Scientist: The target is the alkaline proteinase inhibitor/outer membrane lipoprotein Omp19 domain-containing protein from Hyphomicrobiales.

Target sequence: MSVARLLRTCFIQAPLIPFAMLAALSAEPAGADEPLAKVIADGKPWEMFVVKRRASNILVFRPDGGGTISDGLASIHPTWRAVPGGICVRPKPGDAERCLDLARTKDGIAASQNGRTVWVLKR

Starting nanobody, numbered sequentially along the chain: QVQLQESGGGLVQAGGSLRLSCAASGSLSNAAKVGWYRQAPGKQRELVAHSVLGRTINYADSVKGRFTISRDNAKNTVYLQMNSLKPEDTAVYYCNAILENRGGNLNTYWGQGTQVTVSS

Backbone model:
């Protein structure tokens, strides 16, 4: 089972918020009380526990908006952007963007859609 | 560039044990993932066991309780202890490692494989 098929089934179109307007209104500087998307996207590997599969991938999101997700057999190279309370991810060029709510939990950073956790990122 | 080389395969009777080794030409202490995969004739390569960020170990359901992944970072070696072997464990076993390169990219490395044959 490939990472590419898993990520397509988990990434469904979500509404976009005009990012430039939200960023212009933000009172929070980077690094003081960072959005969780920026905490995740530090260029270092995370364990990406995929809830439906009860198995872990490796996730790297970089500050430049790129990334790599690997299940050990295959890799994909998504792009990402921060949004209020979450992160939007495009798994491959031409794919629909999927937006997930982010929250800290006891076990790591949970990523959820429609109130259902799809991944937990752990370090 | 890291090279991975498996050893320890062979012919064994059902119920027996083997220990596979995977020697790396460089350090595995910062590997994001090390693991073992197998491929039986006519089948897809499948995960057997992996260790993720030194935190989580996952096994395929078919090998849980029988196989154990471990590593010795001083020797740059990953092991797979295989106990209570069954004929359906017959496959070529591959070592795999995922290492972070500069810039936060991930590189995947594979060994050439070692044959395990379990006779009934």
């Amino acid at each position: 089972m490939s990472v590419a098929r898993l990520l397509r089934t988990c990434f469904i179109q979500a509404p976009l918020i005009p990012f430039a307007m939200l960023a212009a209104l933000s009172a929070e500087p980077a690094g003081a009380d960072e959005p969780l998307a920026k905490v995740i996207a530090d260029g270092k590997p995370w364990e990406m526990f995929v809830v439906k599969r009860r198995a872990s991938n490796i996730l790297v999101f970089r500050p430049d908006g790129g990334g790599t997700i690997s299940d050990g057999l295959a890799s994909i190279h998504p792009t990402w952007r921060a949004v209020p309370g979450g992160i939007c991810v495009r798994p491959k060029p031409g794919d629909a963007e999927r937006c997930l709510d982010l929250a800290r939990t006891k076990d790591g950073i949970a990523a959820s859609q429609n109130g259902r956790t799809v991944w937990v990122l752990k370090r | 560039q890291v090279q991975l080389q498996e050893s320890g395969g062979g012919l064994v009777q059902a119920g027996g044990s083997l220990r596979l080794s995977c020697a790396a030409s460089g350090s595995l202490s910062n590997a994001a993932k090390v693991g073992w995969y197998r491929q039986a004739p006519g089948k897809q390569r499948e995960l057997v066991a992996h260790s993720v960020l030194g935190r989580t170990i996952n096994y395929a359901d078919s090998v849980k309780g029988r196989f154990t992944i471990s590593r010795d970072n001083a020797k740059n070696t990953v092991y797979l202890q295989m106990n209570s072997l069954k004929p359906e464990d017959t496959a070529v076993y591959y070592c795999n490692a995922i290492l972070e390169n500069r810039g936060g990219n991930l590189n995947t490395y594979w060994g050439q494989g070692t044959q395990v044959t379990v006779s009934s």

Colleague: The structures and binding effects here may be plausible, but all are computed, not measured.

Scientist: If we change the binder's valine 52 to lysine and arginine 55 to glutamate, do we lose predicted affinity?

Colleague: Yes, it falls sharply. Both CDR2 residues originally meet the target's Glu47, Val52 by packing and Arg55 through a salt bridge. The new design has no reliable modelled binding position. Glu55 may repel Glu47, but the two effects cannot be separated.

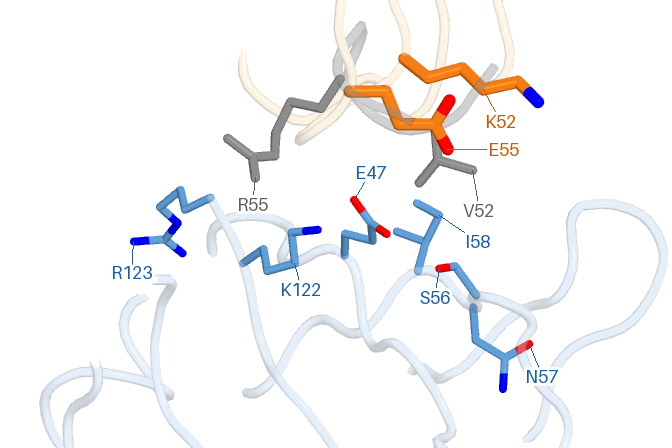
Valine 52 to lysine and arginine 55 to glutamate near target Glu47 and Arg123, with old side chains gray, new ones orange and target residues blue. The close-ups each come from a single predicted structure, whose polar contacts are dashed; the text counts only contacts that most of the models share.

Scientist: Estimate whether valine 52 to isoleucine improves, impairs, or maintains binding.

Colleague: It likely improves it. Isoleucine keeps the contact with the target's Glu47 and also reaches its Ile58, so the extra carbon probably fills a little more nonpolar space. This design becomes the template.

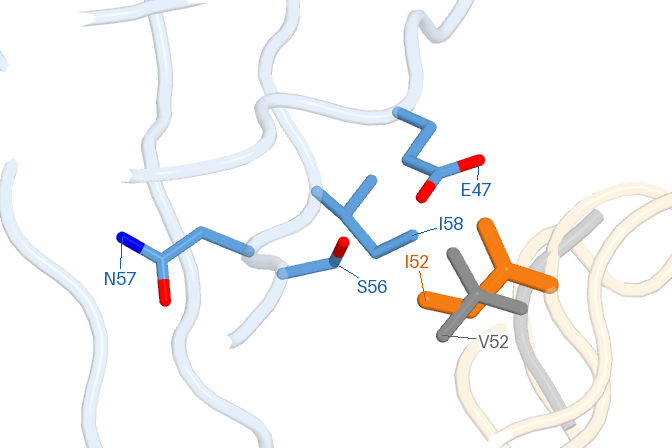
Valine 52 to isoleucine, with target Glu47 and Ile58.

Scientist: Does predicted binding get worse or better with asparagine 58 to arginine?

Colleague: Most likely neither. In CDR2, asparagine only grazes the target's Ser56. Arginine hydrogen-bonds to it, forms a salt bridge with Glu47 and rests against Phe49. However, it approaches the target's positive Lys122, and the binder's Ile52 loses target Ile58. These effects may cancel, and the template stays.

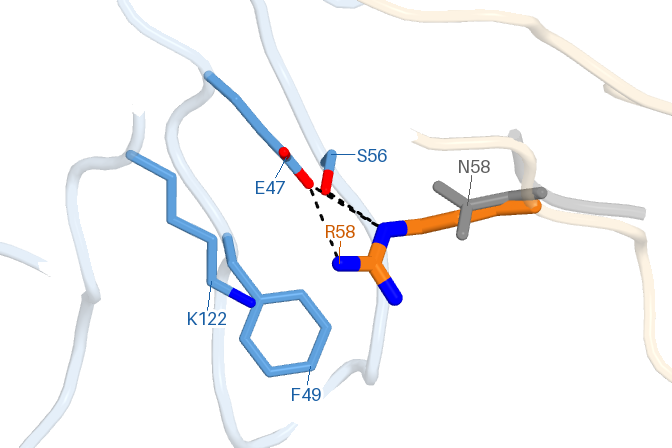
Asparagine 58 to arginine, with target Glu47, Phe49, Ser56 and Lys122.

Scientist: What verdict would you give isoleucine 52 to threonine with asparagine 105 to serine?

Colleague: Unfavourable; predicted binding goes down. Thr52 hydrogen-bonds to the target's Glu47 but lets go of Ile58, while Ser105 in CDR3 loses asparagine's hydrogen bond to target Arg62. The binder's Leu53 also sheds contacts. Polar bonding may be a poor substitute for packing here, though either change could be responsible.

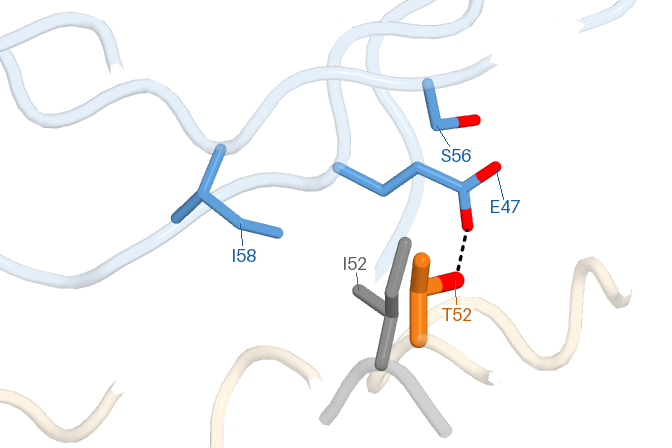
Isoleucine 52 to threonine, with target Glu47, Ser56 and Ile58.

Scientist: Imagine a design that differs from the template only by lysine 33 to glutamine. How would its affinity compare?

Colleague: It is predicted to be higher. Both side chains lie against the target's Ile58 from CDR1, so the contacts offer no explanation. A neutral amide may be cheaper to place beside a hydrophobic residue than a charge. The template now carries Gln33 and Ile52.

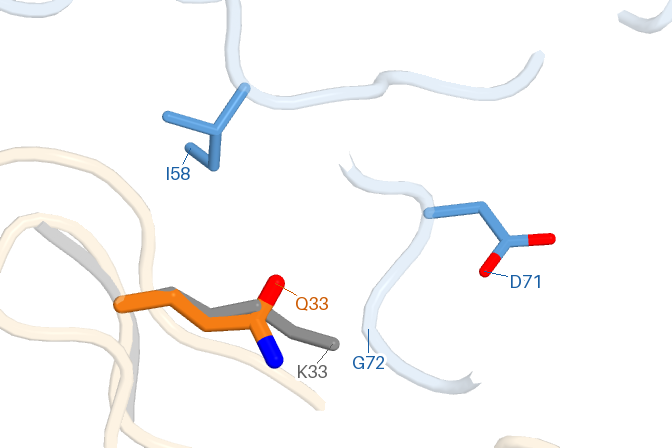
Lysine 33 to glutamine, with target Ile58, Asp71 and Gly72.

Scientist: If we change isoleucine 52 to valine and asparagine 105 to threonine, do we lose affinity?

Colleague: Yes, predicted affinity falls. Here valine still touches the target's Glu47 and Ile58, perhaps less snugly, while Thr105 gives up the hydrogen bond to target Arg62. Undoing the earlier gain at 52 is a plausible cause, but this pair does not isolate it.

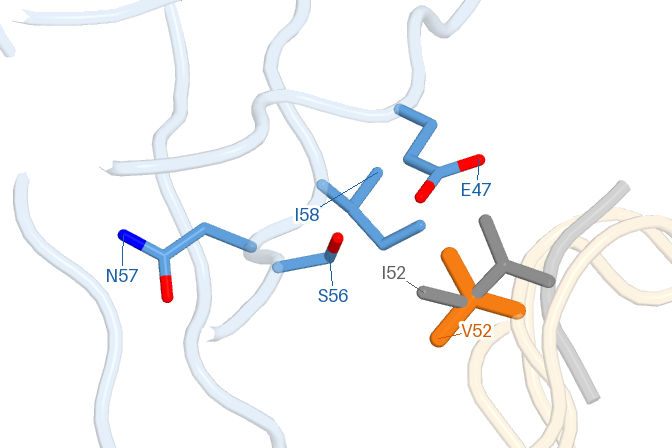
Isoleucine 52 to valine, with target Glu47 and Ile58.

Scientist: Estimate how leucine 53 to histidine with glycine 103 to serine affects binding.

Colleague: It likely impairs it severely. Leu53 in CDR2 spans the target's Pro45, Trp46 and Glu47, whereas histidine keeps only Pro45, adding a hydrogen bond to its backbone. Position 103 in CDR3 skims target Arg62 either way. Lost hydrophobic coverage is a reasonable suspect, though serine could also restrict the loop.

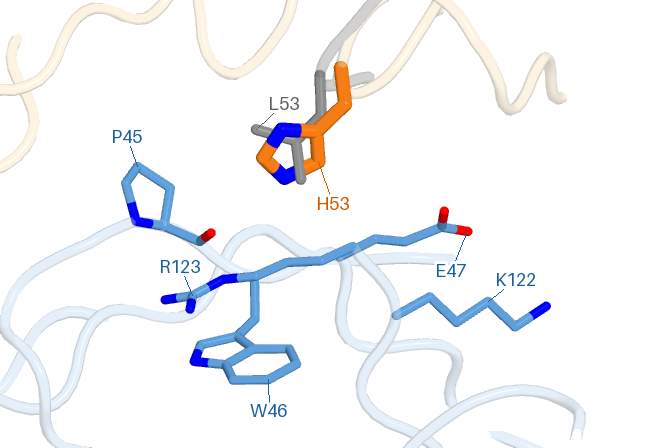
Leucine 53 to histidine, with target Pro45, Trp46 and Glu47.

Scientist: Does predicted binding get worse or better with arginine 55 to aspartate and glutamate 100 to histidine?

Colleague: Worse, most likely. Arg55 pairs with the target's Glu47 and leans on Lys122 and Arg123, but the short, negative aspartate holds none of them. In CDR3, His100 retains target Lys44 and Pro45 and adds a hydrogen bond to the Gly43 backbone. That apparently fails to compensate.

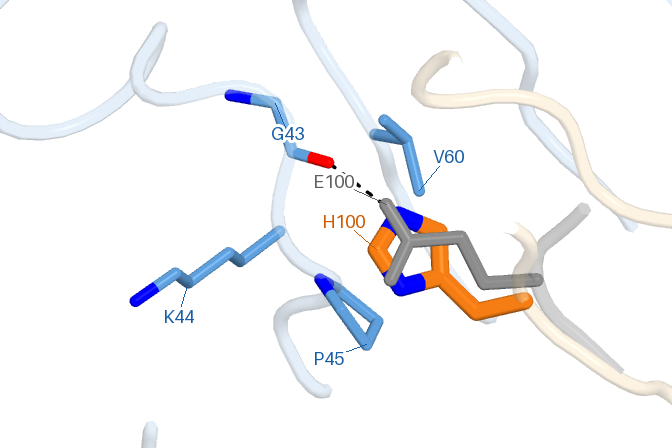
Glutamate 100 to histidine, with target Gly43, Lys44 and Pro45.

Scientist: What is your verdict on asparagine 96 to glycine?

Colleague: Very unfavourable; predicted binding drops steeply. Asn96, at the base of CDR3, hydrogen-bonds to the backbone of the target's Gly72. Glycine has no side chain to do that, and may also loosen the loop. As the only change, it marks this asparagine as important.

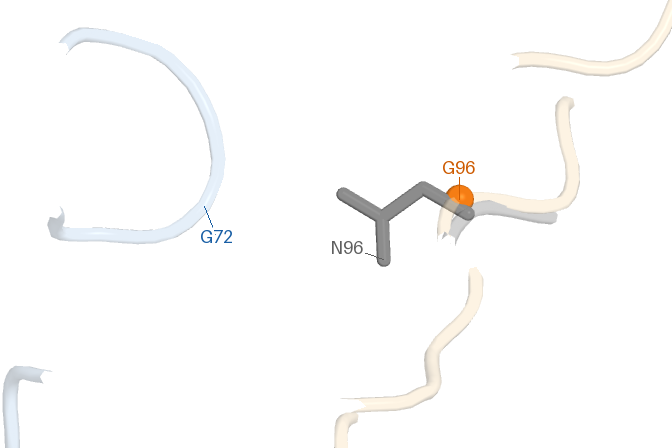
Asparagine 96 to glycine, with target Gly72.

Scientist: Imagine the template with only glycine 104 to tryptophan. How would its affinity compare?

Colleague: It is expected to be lower. This CDR3 glycine brushes the target's Gly43, Val60 and Arg62, while tryptophan presses against Gly43, Arg62 and Pro63. The added contact does not explain a loss; perhaps the loop needs glycine's small size or backbone freedom.

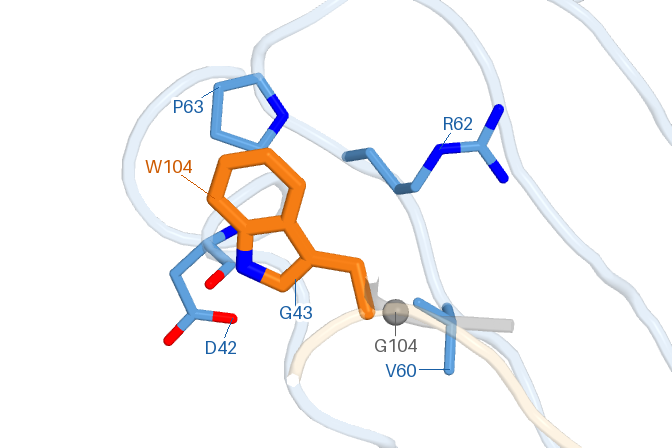
Glycine 104 to tryptophan, with target Gly43, Arg62 and Pro63.

Scientist: If we change glutamine 33 to lysine and leucine 99 to tyrosine, do we lose affinity?

Colleague: Yes, the predicted affinity falls. Position 33 stays against the target's Ile58, and neither residue at 99 in CDR3 makes lasting contact with the target. The result fits the earlier preference for glutamine, although tyrosine could contribute indirectly.

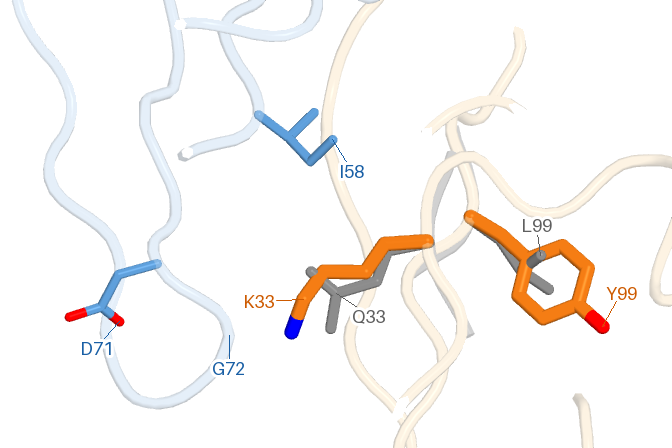
Glutamine 33 to lysine and leucine 99 to tyrosine, with target Ile58, Asp71 and Gly72.

Scientist: Estimate the effect on binding of arginine 55 to asparagine with leucine 106 to phenylalanine.

Colleague: They likely impair it greatly. Asn55 loses the salt bridge to the target's Glu47 and hardly reaches Arg123. Leu106 in CDR3 nestles against target Ile58, Val60 and Thr68, whereas phenylalanine keeps only Val60 and picks up Pro45. The flat ring may fit that patch poorly, but both sites are disturbed.

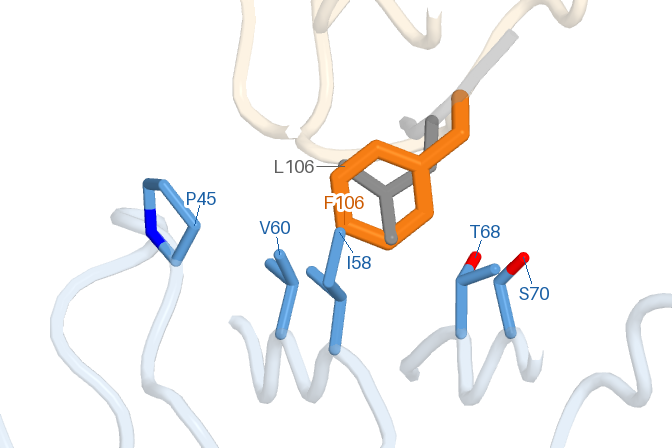
Leucine 106 to phenylalanine, with target Pro45, Ile58, Val60 and Thr68.

Scientist: Does predicted binding get worse or better with asparagine 96 to aspartate and isoleucine 98 to tyrosine?

Colleague: Much worse, most likely. Asp96 loses the hydrogen bond to the target's Gly72, perhaps because aspartate lacks asparagine's donor group. Tyr98 makes firmer contact with target Ile58 than isoleucine does, but the binder's Leu106 leaves Ile58 and Val60, and its Asn105 releases Arg62. Either change might be displacing CDR3.

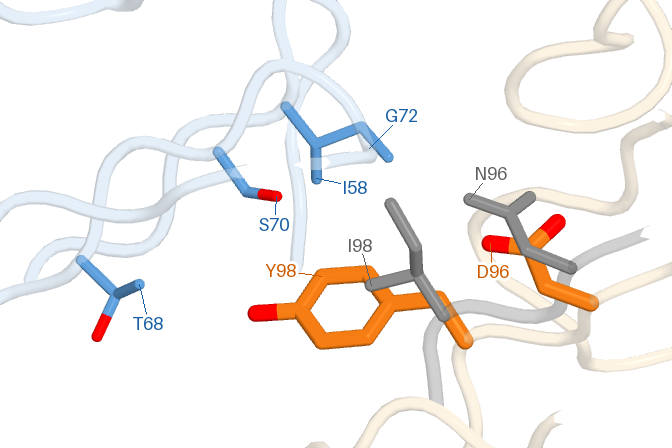
Asparagine 96 to aspartate and isoleucine 98 to tyrosine, with target Ile58, Ser70 and Gly72.

Scientist: What verdict would you give histidine 50 to tyrosine with glutamate 100 to tryptophan?

Colleague: Unfavourable; computed binding goes down. His50 in CDR2 scarcely meets the target's Ser56, while tyrosine hydrogen-bonds to its backbone. Trp100 lies against target Lys44 and Pro45, as glutamate does. The contacts leave the decline unexplained, though either larger ring might be awkward to accommodate.

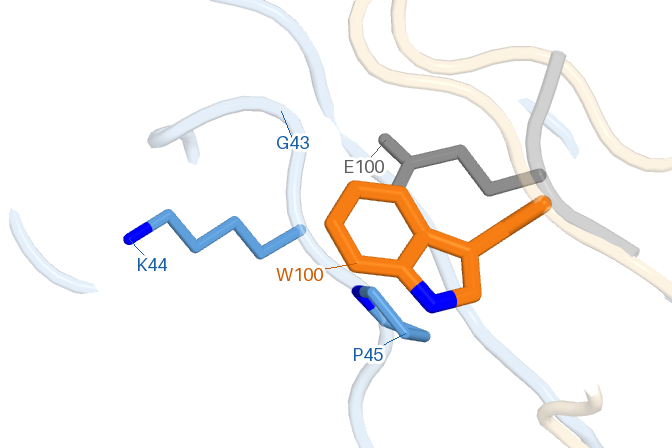
Glutamate 100 to tryptophan, with target Gly43, Lys44 and Pro45.

Scientist: Imagine the template with arginine 55 to lysine and glutamate 100 to leucine. How would its affinity compare?

Colleague: It is predicted to be higher. Lys55 gives up the salt bridge to the target's Glu47 but lies along Arg123 and hydrogen-bonds to its backbone. Leu100 trades target Lys44 for Val60 and keeps Pro45, a suitably nonpolar setting. The binder's Gly104 backbone also gains a hydrogen bond to target Arg62, and its Asn105 gains one to target Thr68. CDR3 may be seated better, though neither change can take sole credit. Both join the template.

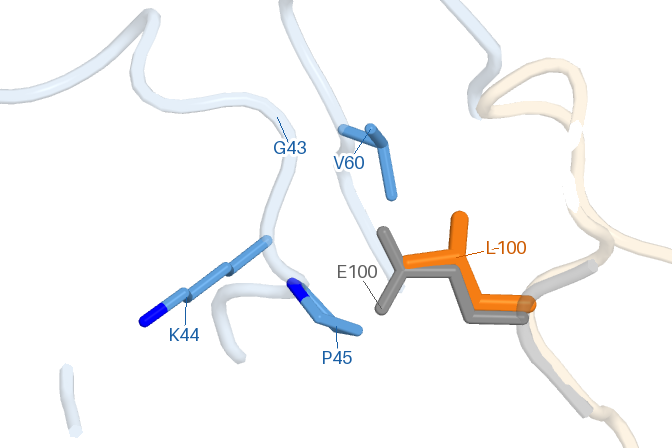
Glutamate 100 to leucine, with target Lys44, Pro45 and Val60.

Scientist: If we change isoleucine 52 to phenylalanine and lysine 55 to arginine, do we lose affinity?

Colleague: Yes, the predicted loss is large, even though Arg55 restores the salt bridge to the target's Glu47. Phe52 still meets Glu47 and Ile58, but the binder's Leu53 loses target Glu47, and its framework Arg45 loses target Leu73. Since earlier templates tolerate arginine, I suspect the bulky ring shifts the binder.

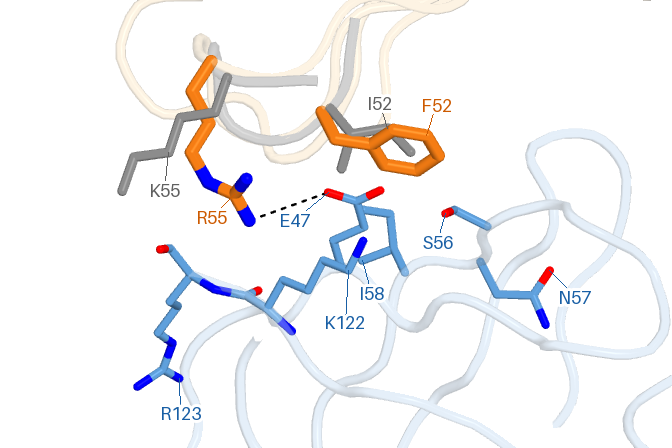
Isoleucine 52 to phenylalanine and lysine 55 to arginine, with target Glu47, Ile58 and Arg123.

Scientist: Estimate whether asparagine 105 to threonine alone improves, impairs, or maintains binding.

Colleague: It likely maintains it. Asparagine's hydrogen bonds to the target's Arg62 and Thr68 give way to glancing contacts, so they seem dispensable. That also points toward valine 52 as the problem in the earlier pairing with threonine, although the template differs. Asn105 stays.

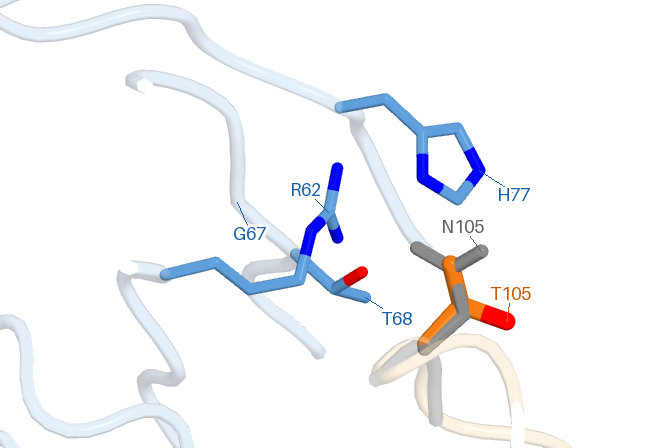
Asparagine 105 to threonine, with target Arg62 and Thr68.

Scientist: Does predicted binding get worse or better with leucine 106 to asparagine?

Colleague: Far worse, most likely. Asparagine keeps the target's Thr68 but loses Ile58 and Val60, and the binder's Gly104 no longer hydrogen-bonds to target Arg62. A polar amide probably cannot replace leucine on this hydrophobic patch.

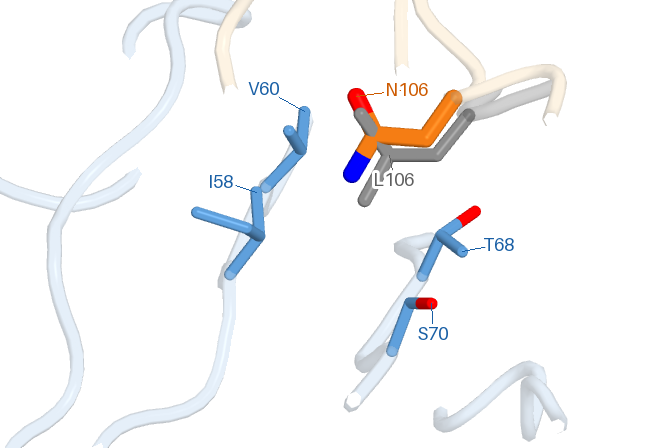
Leucine 106 to asparagine, with target Ile58, Val60 and Thr68.

Scientist: Which design is best overall?

Colleague: The template with lysine 33 to glutamine, valine 52 to isoleucine, arginine 55 to lysine and glutamate 100 to leucine. It is predicted to bind far better than the starting nanobody, with a confidently modelled interface.

Its sequence is: QVQLQESGGGLVQAGGSLRLSCAASGSLSNAAQVGWYRQAPGKQRELVAHSILGKTINYADSVKGRFTISRDNAKNTVYLQMNSLKPEDTAVYYCNAILLNRGGNLNTYWGQGTQVTVSS

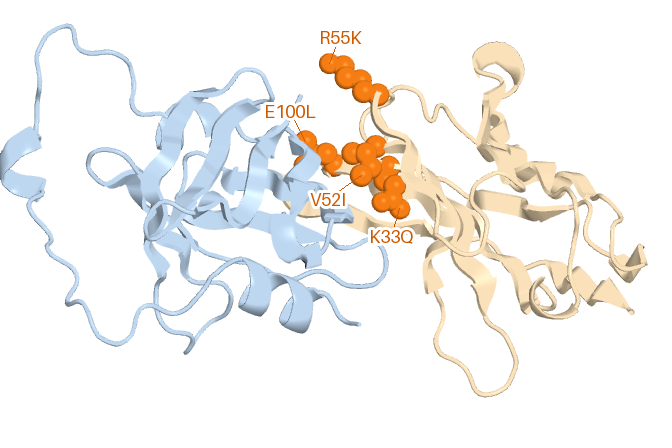
The whole final complex, with the target pale blue, the binder pale orange and side chains that differ from the start as orange spheres.

Scientist: So what does this target want from a binder?

Colleague: The predictions favour medium-sized aliphatic side chains over the target's Pro45, Ile58 and Val60 and the neighbouring strand surface. The binder's Ile52 and Leu106 have the most direct support, while the evidence for Leu53 and Leu100 comes from paired changes. Beside target Ile58, binder position 33 does better with neutral glutamine than with lysine.

They also favour particular polar contacts: the binder's Asn96 with the target's Gly72 backbone, and a long, positive residue at 55 reaching target Arg123. The binder's Thr56 hydrogen-bonds to target Glu47, and its framework Tyr37, Arg45 and Trp110 cover target Leu73, though these positions are untested. Glycine is preferred to tryptophan at 104, while 105 tolerates threonine.

The predictions argue against a polar residue at 106, losing the amide at 96 and, less certainly, acidic or short residues at 55 and aromatic rings at 52, 100 or 106. An extra hydrogen bond or salt bridge does not by itself raise predicted affinity, so preserve the close hydrophobic fit first.